This nanobody is posed against a siderophore-interacting protein C-terminal domain-containing protein from Brachybacterium. All structures and binding outcomes here are computed, not measured.

Target sequence: MIARTPRHLLIGDEQDVSLLRMVLASFPEDAVGELLLELPNPECPPIPAPDGIALRPLPRAVGAPPGVRACMALGAWIDEWVLDEHASAKGHAIFVGMAGNPFVERWCEAMLGHHPQLHLHRPWRASAPQ

Starting nanobody sequence: QVQLQESGGGLVQAGGSLRLSCAASGTIPKIYIMGWYRQAPGKERELVAGINKRGWTEYADSVKGRFTISRDNAKNTVYLQMNSLKPEDTAVYYCAVLEFYNAENPGFFTYWGQGTQVTVSS

This is the structural model for those sequences.
């Protein structure tokens, strides 16, 4: 196990699929981590990625707003991989899609308020339309 | 750290064309995506187009069919060909690099140029 290889989390929904494909196609073959994809249906679109990046589809529960399942999974991932190691913020990279989702934005702001050392990268657009 | 220089902005009549260039220099990330954002007065900065090192492209719906992003394989330079320009395309256009794999400083980071003004008159 190489301590210098960062563990990546990429999280998004069905609207992020094209962006995630472009990002993951640029990853080196030895990248490790997870892709968490919240989906309205159980069908998972193909997203090519290095073997070390595990795609984990997150089916949206019936009637659940978009982003709820994703934020629960993000929180669990942070608890497991980041908060057990105080110095590990430099060893982890977190990409949070779902630009324009106000629940996700408020959730990320709250998480950063509790753990200001986290770097939760929001993609190409810093925030949703107001 | 990477430095981005945009060029090619200006004033153009509706229906006209412009070509923007963005040259990356300095300490260029090993693994990155380049793209173009724009910001009109009173509006949020929005994605226009992106391209990765393999040549994969993505576009905002509002520009599909009119704008083409391309890259020079030898020069770390991207271009945005903007055809059939409309007054709604008036904005400051920013070049951006998204870095997402750096063993020395892990994380996802966006680097911005200073912007170039595009003005489309009716």
């Amino acid at each position: 196990m190489i301590a210098r290889t960062p563990r990546h989390l990429l999280i998004g929904d069905e609207q992020d699929v094209s962006l995630l494909r472009m990002v993951l196609a640029s990853f080196p073959e030895d990248a490790v981590g997870e892709l968490l994809l919240e989906l309205p249906n159980p069908e998972c679109p193909p997203i090519p990625a290095p073997d070390g990046i595990a795609l984990r589809p997150l089916p949206r529960a019936v009637g659940a707003p978009p982003g709820v399942r994703a934020c629960m999974a993000l929180g669990a991932w942070i608890d497991e991989w980041v908060l057990d190691e105080h110095a590990s913020a430099k060893g982890h990279a977190i990409f949070v899609g779902m630009a324009g989702n106000p629940f996700v934005e408020r959730w990320c702001e709250a998480m950063l308020g509790h753990h200001p050392q986290l770097h939760l990268h929001r993609p190409w657009r810093a925030s949703a339309p107001q | 750290q990477v430095q981005l220089q945009e060029s090619g902005g200006g004033l153009v009549q509706a229906g006209g064309s412009l070509r923007l260039s963005c040259a990356a220099s300095g300490t260029i990330p090993k693994i990155y995506i380049m793209g173009w954002y724009r910001q009109a007065p009173g509006k949020e900065r929005e994605l226009v187009a992106g391209i990765n090192k393999r040549g994969w492209t993505e576009y905002a719906d509002s520009v599909k069919g009119r704008f083409t992003i391309s890259r020079d394989n030898a020069k770390n330079t991207v271009y945005l060909q903007m055809n059939s320009l409309k007054p709604e395309d008036t904005a400051v256009y920013y070049c951006a690099v998204l870095e997402f794999y750096n063993a020395e400083n892990p994380g996802f980071f966006t680097y911005w140029g200073q912007g170039t003004q595009v003005t489309v008159s009716s």

The starting design lays all three of its variable loops (CDRs) and part of its framework on the target. In CDR3, Phe108 makes the broadest contact, reaching target residues His8, Leu10, Phe27, Ala93, Ile94, Phe95 and His121, while its backbone hydrogen-bonds to the target's His119 and His121. Nearby, Phe100 touches the target's Ser26 and Phe27, and Pro106 meets its Pro6. In CDR2, the side chains of Asn52 and Arg54 hydrogen-bond to the backbone of target Met22 and Ala25. CDR1 adds Ile31 against the target's Pro28, and Ile33 against its Met22, Val23 and Trp124. Framework residues Tyr37 and Leu47 also lean on Trp124.

Each step below tests a mutation on the parent, the strongest predicted design so far.

### Step 1: Trp56Phe

Trp56 sits in CDR2. What happens when its large aromatic ring is exchanged for the smaller one of phenylalanine?

Result: Predicted binding is essentially unchanged, so the parent keeps Trp56. The tryptophan touches the target's Arg21 and Ala25; Phe56 keeps only Ala25. The contact with Arg21 probably contributes little, since losing it costs nothing noticeable.

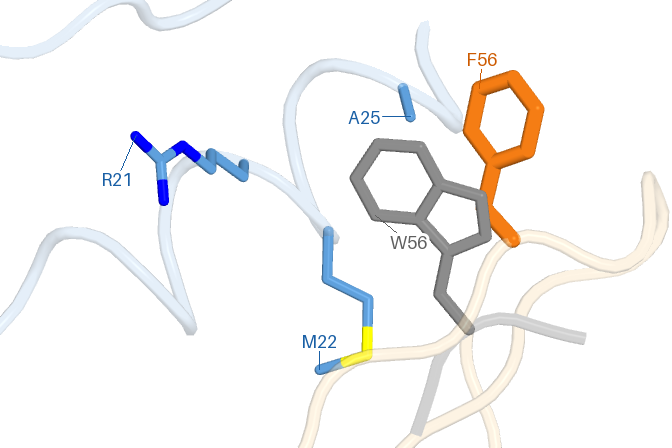
Close-up of Trp56Phe with target residues Arg21, Met22 and Ala25; the old side chain is gray, the new one orange and the target blue. Only one of the repeated predictions is pictured each time, with dashes for its possible hydrogen bonds; the description keeps to bonds found in a majority of the models.

### Step 2: Phe100Ile

In CDR3, Phe100 gives way to isoleucine, which is still hydrophobic but smaller and not aromatic. Does the loop gain or lose?

Result: Predicted binding is stronger, and Ile100 joins the parent. Phe100 lies against the target's Ser26 and Phe27, whereas Ile100 keeps only Phe27. Elsewhere, the binder's Phe109 picks up the target's His119. A compact aliphatic side chain may simply suit this spot better than a bulky ring.

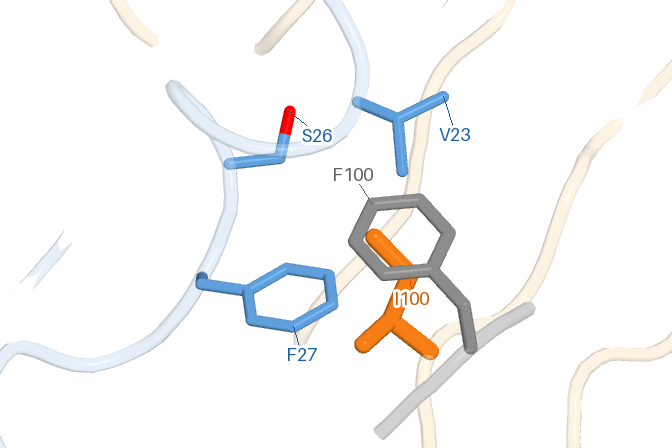
Close-up of Phe100Ile with target residues Val23, Ser26 and Phe27.

### Step 3: Ile100Trp

The same CDR3 position now receives the largest aromatic side chain. How does tryptophan compare with isoleucine?

Result: Weaker predicted binding; the parent retains Ile100. The isoleucine rests on the target's Phe27, but the model of the Trp100 variant is too uncertain for its contacts to be read. Excess size is a plausible cause, in keeping with the gain on replacing phenylalanine here.

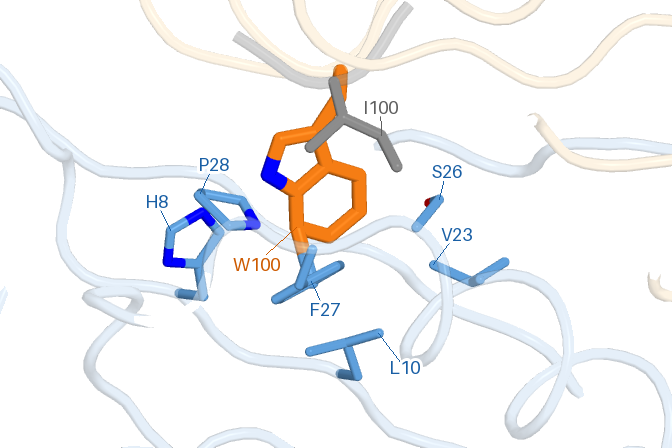
Close-up of Ile100Trp with target residues His8, Leu10, Val23, Ser26, Phe27 and Pro28.

### Step 4: Ile33Val with Asn102Phe

Two mutations arrive together. Ile33Val trims a hydrophobic side chain in CDR1, and Asn102Phe puts an aromatic ring in place of a polar side chain in CDR3. What is their joint effect?

Result: Together they make predicted binding stronger, and both enter the parent. Ile33 touches the target's Met22, Val23 and Ser26; Val33 holds on to Met22 alone. Asn102 has no lasting contact, while Phe102 reaches the target's His8, Phe27, Pro28 and Ala31. The backbone of neighboring Tyr101 also gains a hydrogen bond to His8, though Phe109 lets go of His119. The new hydrophobic contacts of Phe102 may help, but this pair cannot show how the credit divides.

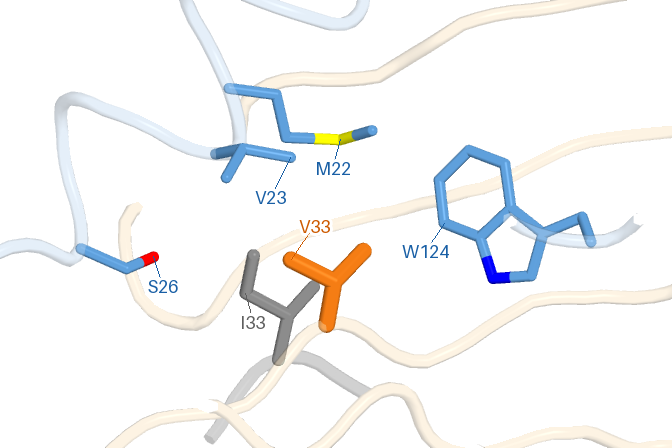
Close-up of Ile33Val with target residues Met22, Val23, Ser26 and Trp124.

### Step 5: Leu98Tyr

Leu98 is a CDR3 residue. Is a larger aromatic side chain with a hydroxyl group an advantage there?

Result: Predicted binding is weaker, so Leu98 stays in the parent. Leucine touches the target's Val23 and His121. Tyr98 turns to Leu19 and Pro123 instead, and its side chain hydrogen-bonds to the backbone of Pro123. Other CDR3 contacts disappear, among them the hydrogen bond from Tyr101's backbone to His8. The bulkier tyrosine probably disturbs the loop more than its new bond repays.

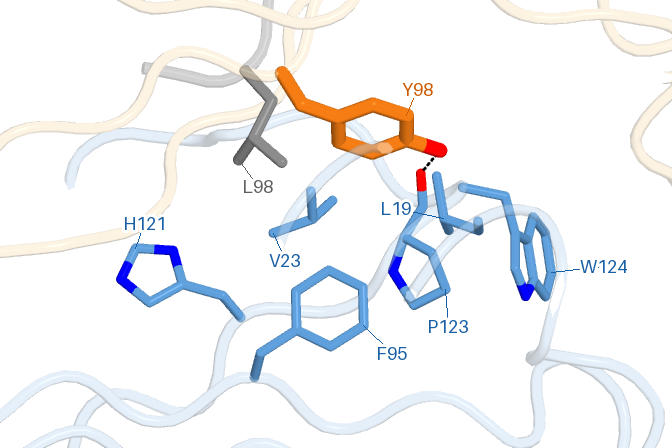
Close-up of Leu98Tyr with target residues Leu19, Val23, Phe95, His121, Pro123 and Trp124.

### Step 6: Pro106Leu

Pro106 lies late in CDR3. Can leucine, flexible and also hydrophobic, stand in for the rigid proline?

Result: Predicted binding is far weaker, and the parent keeps Pro106. Proline sits against the target's Gly91 and His92, while Leu106 only grazes His92 and Ala93. Tyr101's backbone bond to His8 and Phe102's contact with Ala31 vanish too, even as Arg54 regains its bond to the backbone of Ala25. Losing proline's rigidity may let the loop shift.

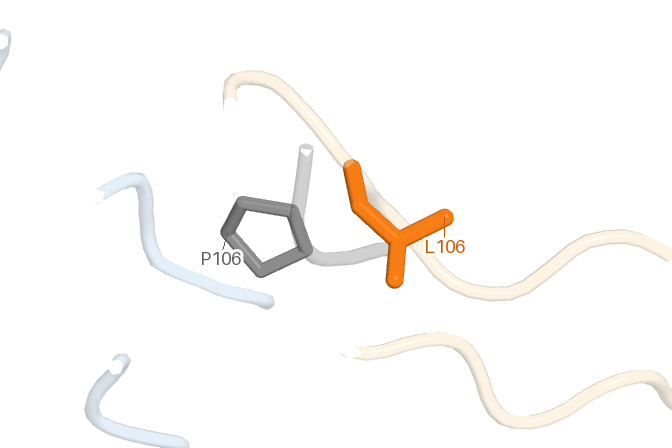
Close-up of Pro106Leu, with the old binder laid onto the new pose; no target residue is close enough to be drawn.

### Step 7: Pro106His

The same position is tested with histidine, a polar aromatic side chain. Does it serve better than proline?

Result: No; predicted binding is weaker, and Pro106 remains. His106 still touches the target's Gly91 and gains Pro6, but gives up His92. As with leucine, Tyr101's backbone bond to His8 and Phe102's contact with Ala31 are missing. The local contacts are similar in number, so the loss more likely comes from a loop without its proline.

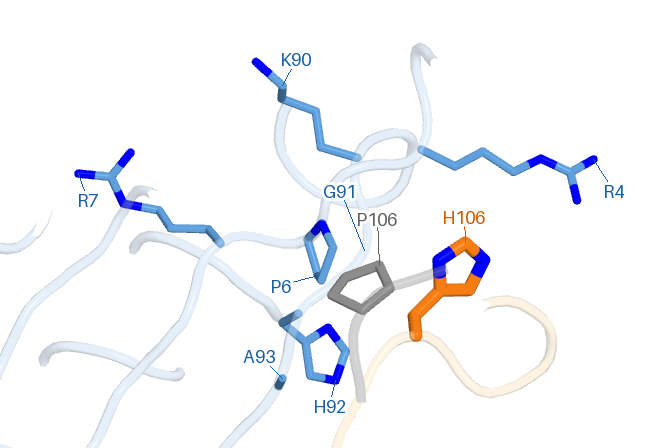
Close-up of Pro106His with target residues Arg4, Pro6, Arg7, Lys90, Gly91, His92 and Ala93.

### Step 8: Phe108Val

Phe108, in CDR3, is the starting design's most widely connected residue. Can the much smaller valine replace it?

Result: Predicted binding is far weaker, and the parent keeps Phe108. The phenylalanine fills a largely hydrophobic area formed by the target's His8, Leu10, Phe27, Ala93, Ile94, Phe95 and His121. The variant's pose is too uncertain to read contacts from, but valine is probably too small to cover that surface.

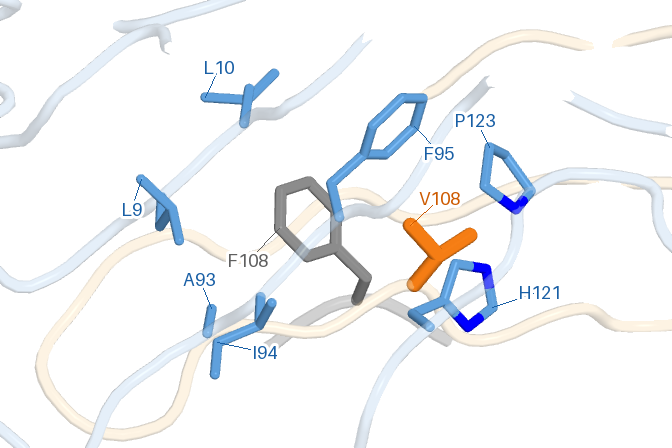
Close-up of Phe108Val, with the variant laid onto the earlier design's pose, and target residues Leu9, Leu10, Ala93, Ile94, Phe95, His121 and Pro123.

### Step 9: Phe102Leu

Phe102 in CDR3 came in with step 4. Does it need its aromatic ring, or will leucine do?

Result: Predicted binding is weaker with leucine, so Phe102 stays. The ring touches the target's His8, Phe27, Pro28 and Ala31; Leu102 holds none of them reliably. Tyr101's backbone bond to His8 goes as well, along with Pro106's contacts with Gly91 and His92. On this parent, the smaller side chain seems unable to anchor the loop.

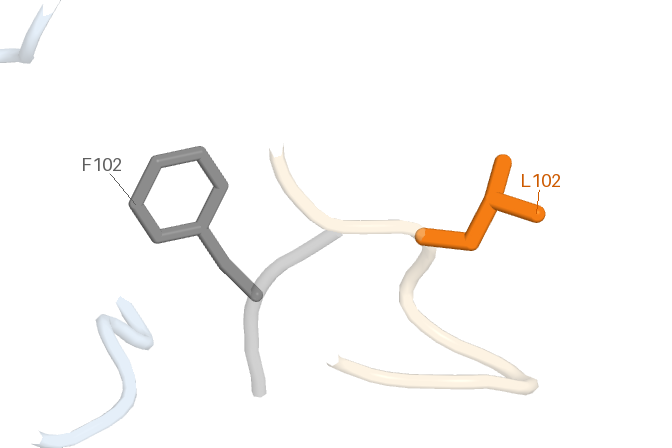
Close-up of Phe102Leu, with the old binder laid onto the new pose; no target residue is close enough to be drawn.

### Step 10: Lys53Asn

Lys53 is in CDR2, between Asn52 and Arg54. What follows when its long, positively charged side chain becomes a short, neutral, polar one?

Result: Predicted binding is far stronger, and Asn53 joins the parent. Lys53 has no lasting contact, and Asn53 makes only a marginal one with the target's Ser26. Changes appear elsewhere: Asn52 now touches Ser26, Thr110 meets Pro123, and Trp112's side chain hydrogen-bonds to the backbone of Pro123. The contacts at position 53 itself do not account for so large a gain.

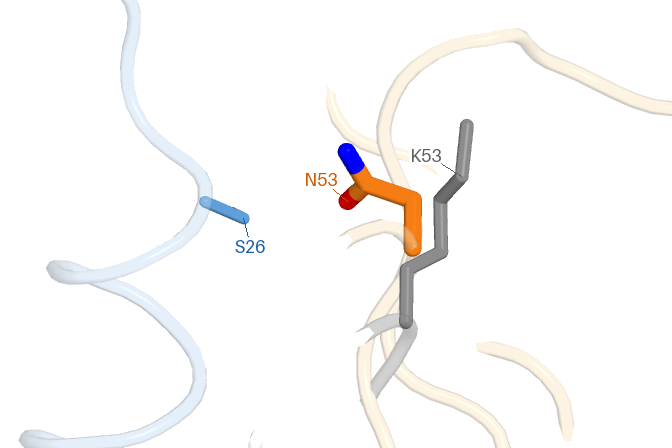
Close-up of Lys53Asn with target residue Ser26.

### Step 11: Ala103Gly

Ala103 belongs to CDR3. Does removing its single methyl group matter?

Result: Predicted binding is about the same, and the parent keeps Ala103. Both residues come only marginally near the target's Pro6. Framework residue Glu44 loses its contact with Gly100, with no visible penalty. A side chain with so little contact probably has little to lose.

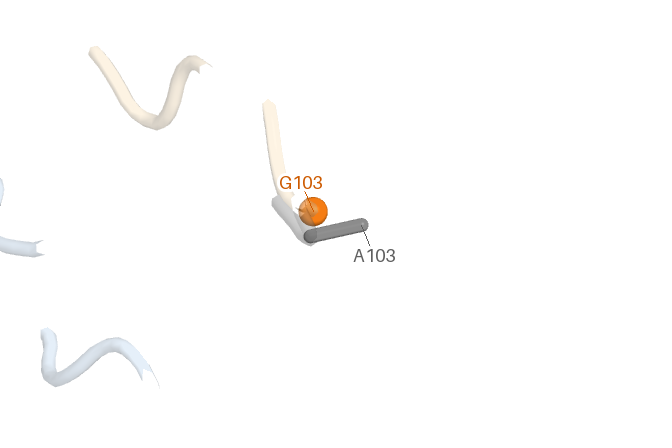
Close-up of Ala103Gly; no target residue is close enough to be drawn.

### Step 12: Ile31His

In CDR1, hydrophobic Ile31 is swapped for polar histidine. Is a chance at hydrogen bonding worth the exchange?

Result: Predicted binding is far weaker, so Ile31 remains. Isoleucine lies against the target's Ser26. His31 hydrogen-bonds through its side chain to the backbone of Ser26 and also touches Pro28, yet Trp56 loses Met22 and Glu44 loses Gly100. The added contacts evidently do not compensate; a polar ring may be poorly suited to a place that isoleucine fills.

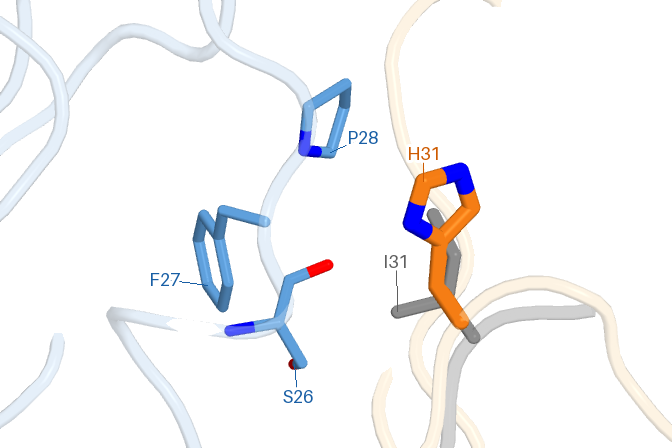
Close-up of Ile31His with target residues Ser26, Phe27 and Pro28.

### Step 13: Glu104Gly

Glu104 is a negatively charged CDR3 residue. Can it be reduced to glycine?

Result: Predicted binding is weaker, and the parent holds on to Glu104. The glutamate has a slight contact with the target's Lys90, which Gly104 lacks. Losing a negative charge near a positive lysine is a reasonable explanation, though the contact is faint.

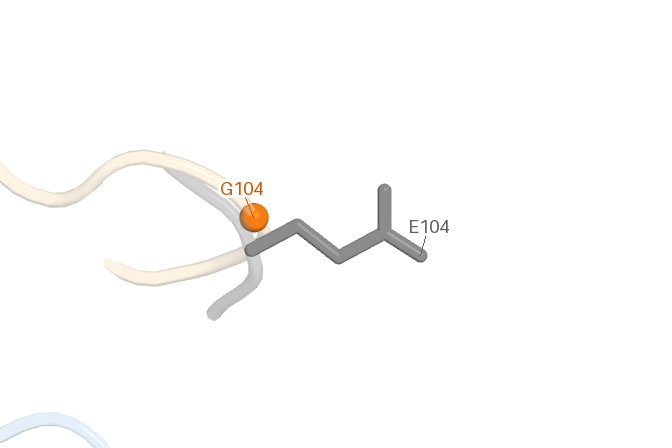
Close-up of Glu104Gly; no target residue is close enough to be drawn.

### Step 14: Val33Ala

Val33 in CDR1, carried since step 4, is cut down to alanine. Is there room to go smaller?

Result: Predicted binding is weaker, so the parent stays with Val33. Valine touches the target's Met22 and Val23, but Ala33 reaches only Met22. Leu98 takes up a contact with Val23, without making good the loss. Alanine probably offers too little hydrophobic surface.

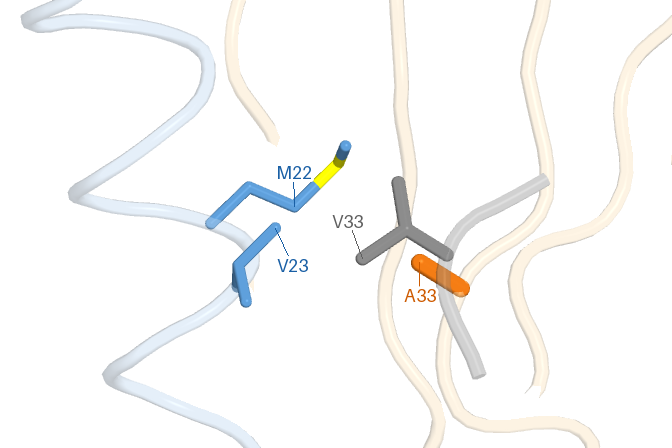
Close-up of Val33Ala with target residues Met22 and Val23.

### Step 15: Arg54Ala with Pro106Val

Two mutations come together again: Arg54Ala removes a long charged side chain from CDR2, and Pro106Val replaces the CDR3 proline with a branched hydrophobic residue. How does the pair fare?

Result: Predicted binding is far weaker, and neither mutation is kept. Arg54's side-chain bond to the backbone of target Ala25 is lost. Val106 keeps Pro6 and His92, gives up Gly91, and adds His8 and Ala93. Farther along, Phe108's backbone bond to His121 and the contacts of Thr110 and Trp112 with Pro123 also disappear. Losing the arginine's hydrogen bond may contribute, but the two effects cannot be separated.

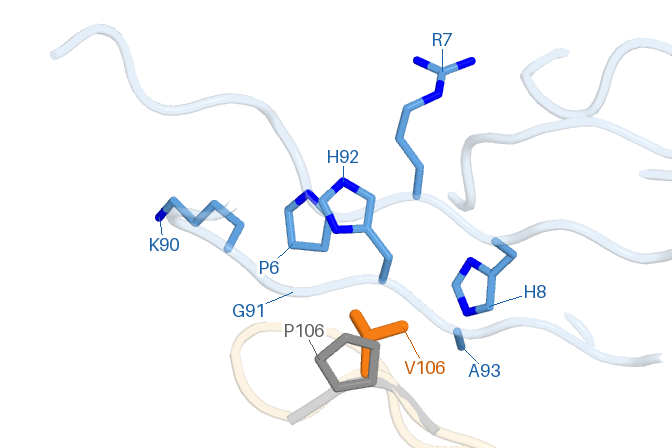
Close-up of Pro106Val with target residues Pro6, Arg7, His8, Lys90, Gly91, His92 and Ala93.

### Step 16: Ile31Val

Position 31 in CDR1 is revisited, this time with a slightly smaller aliphatic side chain. Does valine match isoleucine?

Result: Predicted binding is practically level, and the parent keeps Ile31. Both side chains touch the target's Ser26, and the only listed loss is Glu44's contact with Gly100. The similar size and hydrophobicity of the two residues likely explain the tie.

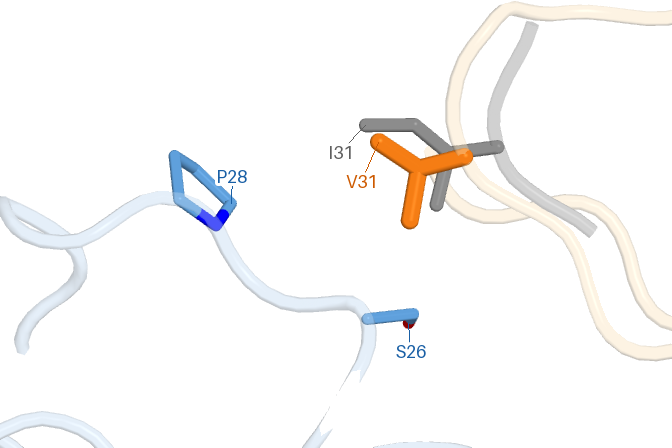
Close-up of Ile31Val with target residues Ser26 and Pro28.

### Step 17: Phe102Leu

The mutation from step 9 returns, now on a parent that carries Asn53. Does leucine at this CDR3 position behave as it did before?

Result: This time predicted binding is about the same, and the parent retains Phe102. Leu102 keeps the target's His8, Phe27 and Pro28, and its backbone hydrogen-bonds to His8 as Tyr101's backbone bond there is lost. Pro106 also gains His8 and Ala93. Leucine's hydrophobic side chain appears sufficient when the loop stays in place.

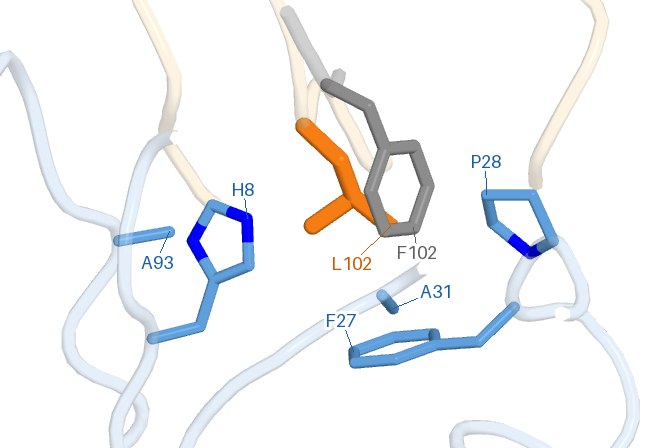
Close-up of Phe102Leu with target residues His8, Phe27, Pro28, Ala31 and Ala93.

### The final design

The strongest predicted design is the parent from step 10, carrying Ile33Val, Lys53Asn, Phe100Ile and Asn102Phe. Its predicted binding is far stronger than the starting design's, and its modelled interface is confident.

Final nanobody sequence: QVQLQESGGGLVQAGGSLRLSCAASGTIPKIYVMGWYRQAPGKERELVAGINNRGWTEYADSVKGRFTISRDNAKNTVYLQMNSLKPEDTAVYYCAVLEIYFAENPGFFTYWGQGTQVTVSS

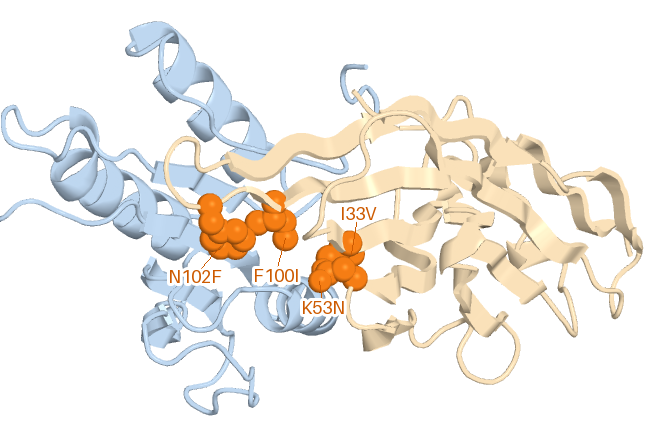
The whole final complex, with the target pale blue, the binder pale orange, and the side chains that differ from the start shown as orange spheres.

### What this target wants from a binder

The predictions favor a hydrophobic CDR3 centered on Phe108, set against the target's His8, Leu10, Phe27 and Ala93 to Phe95; valine there is far weaker. Pro106 is also worth keeping: leucine and histidine both weaken predicted binding, and valine does so alongside Arg54Ala. Position 100 favors isoleucine over phenylalanine or tryptophan, and position 98 favors leucine over tyrosine. At 102, a hydrophobic side chain looks useful, but phenylalanine's edge over leucine depends on the parent, and its gain over asparagine was seen only alongside Ile33Val.

In CDR1, position 31 accepts isoleucine or valine but not histidine. Valine at 33 is preferred to alanine; its standing against isoleucine is unresolved. In CDR2, asparagine at 53 is strongly favored over lysine, for reasons the contacts leave unclear. Arg54's bond to the backbone of Ala25 seems worth preserving, though its value was never isolated. Glu104, near the target's Lys90, is better kept than cut to glycine, while Trp56Phe and Ala103Gly make little difference.

What to avoid, then, is extra bulk at 98 and 100, lost hydrophobic volume at 33 and 108, a polar ring at 31, and any tested replacement for Pro106.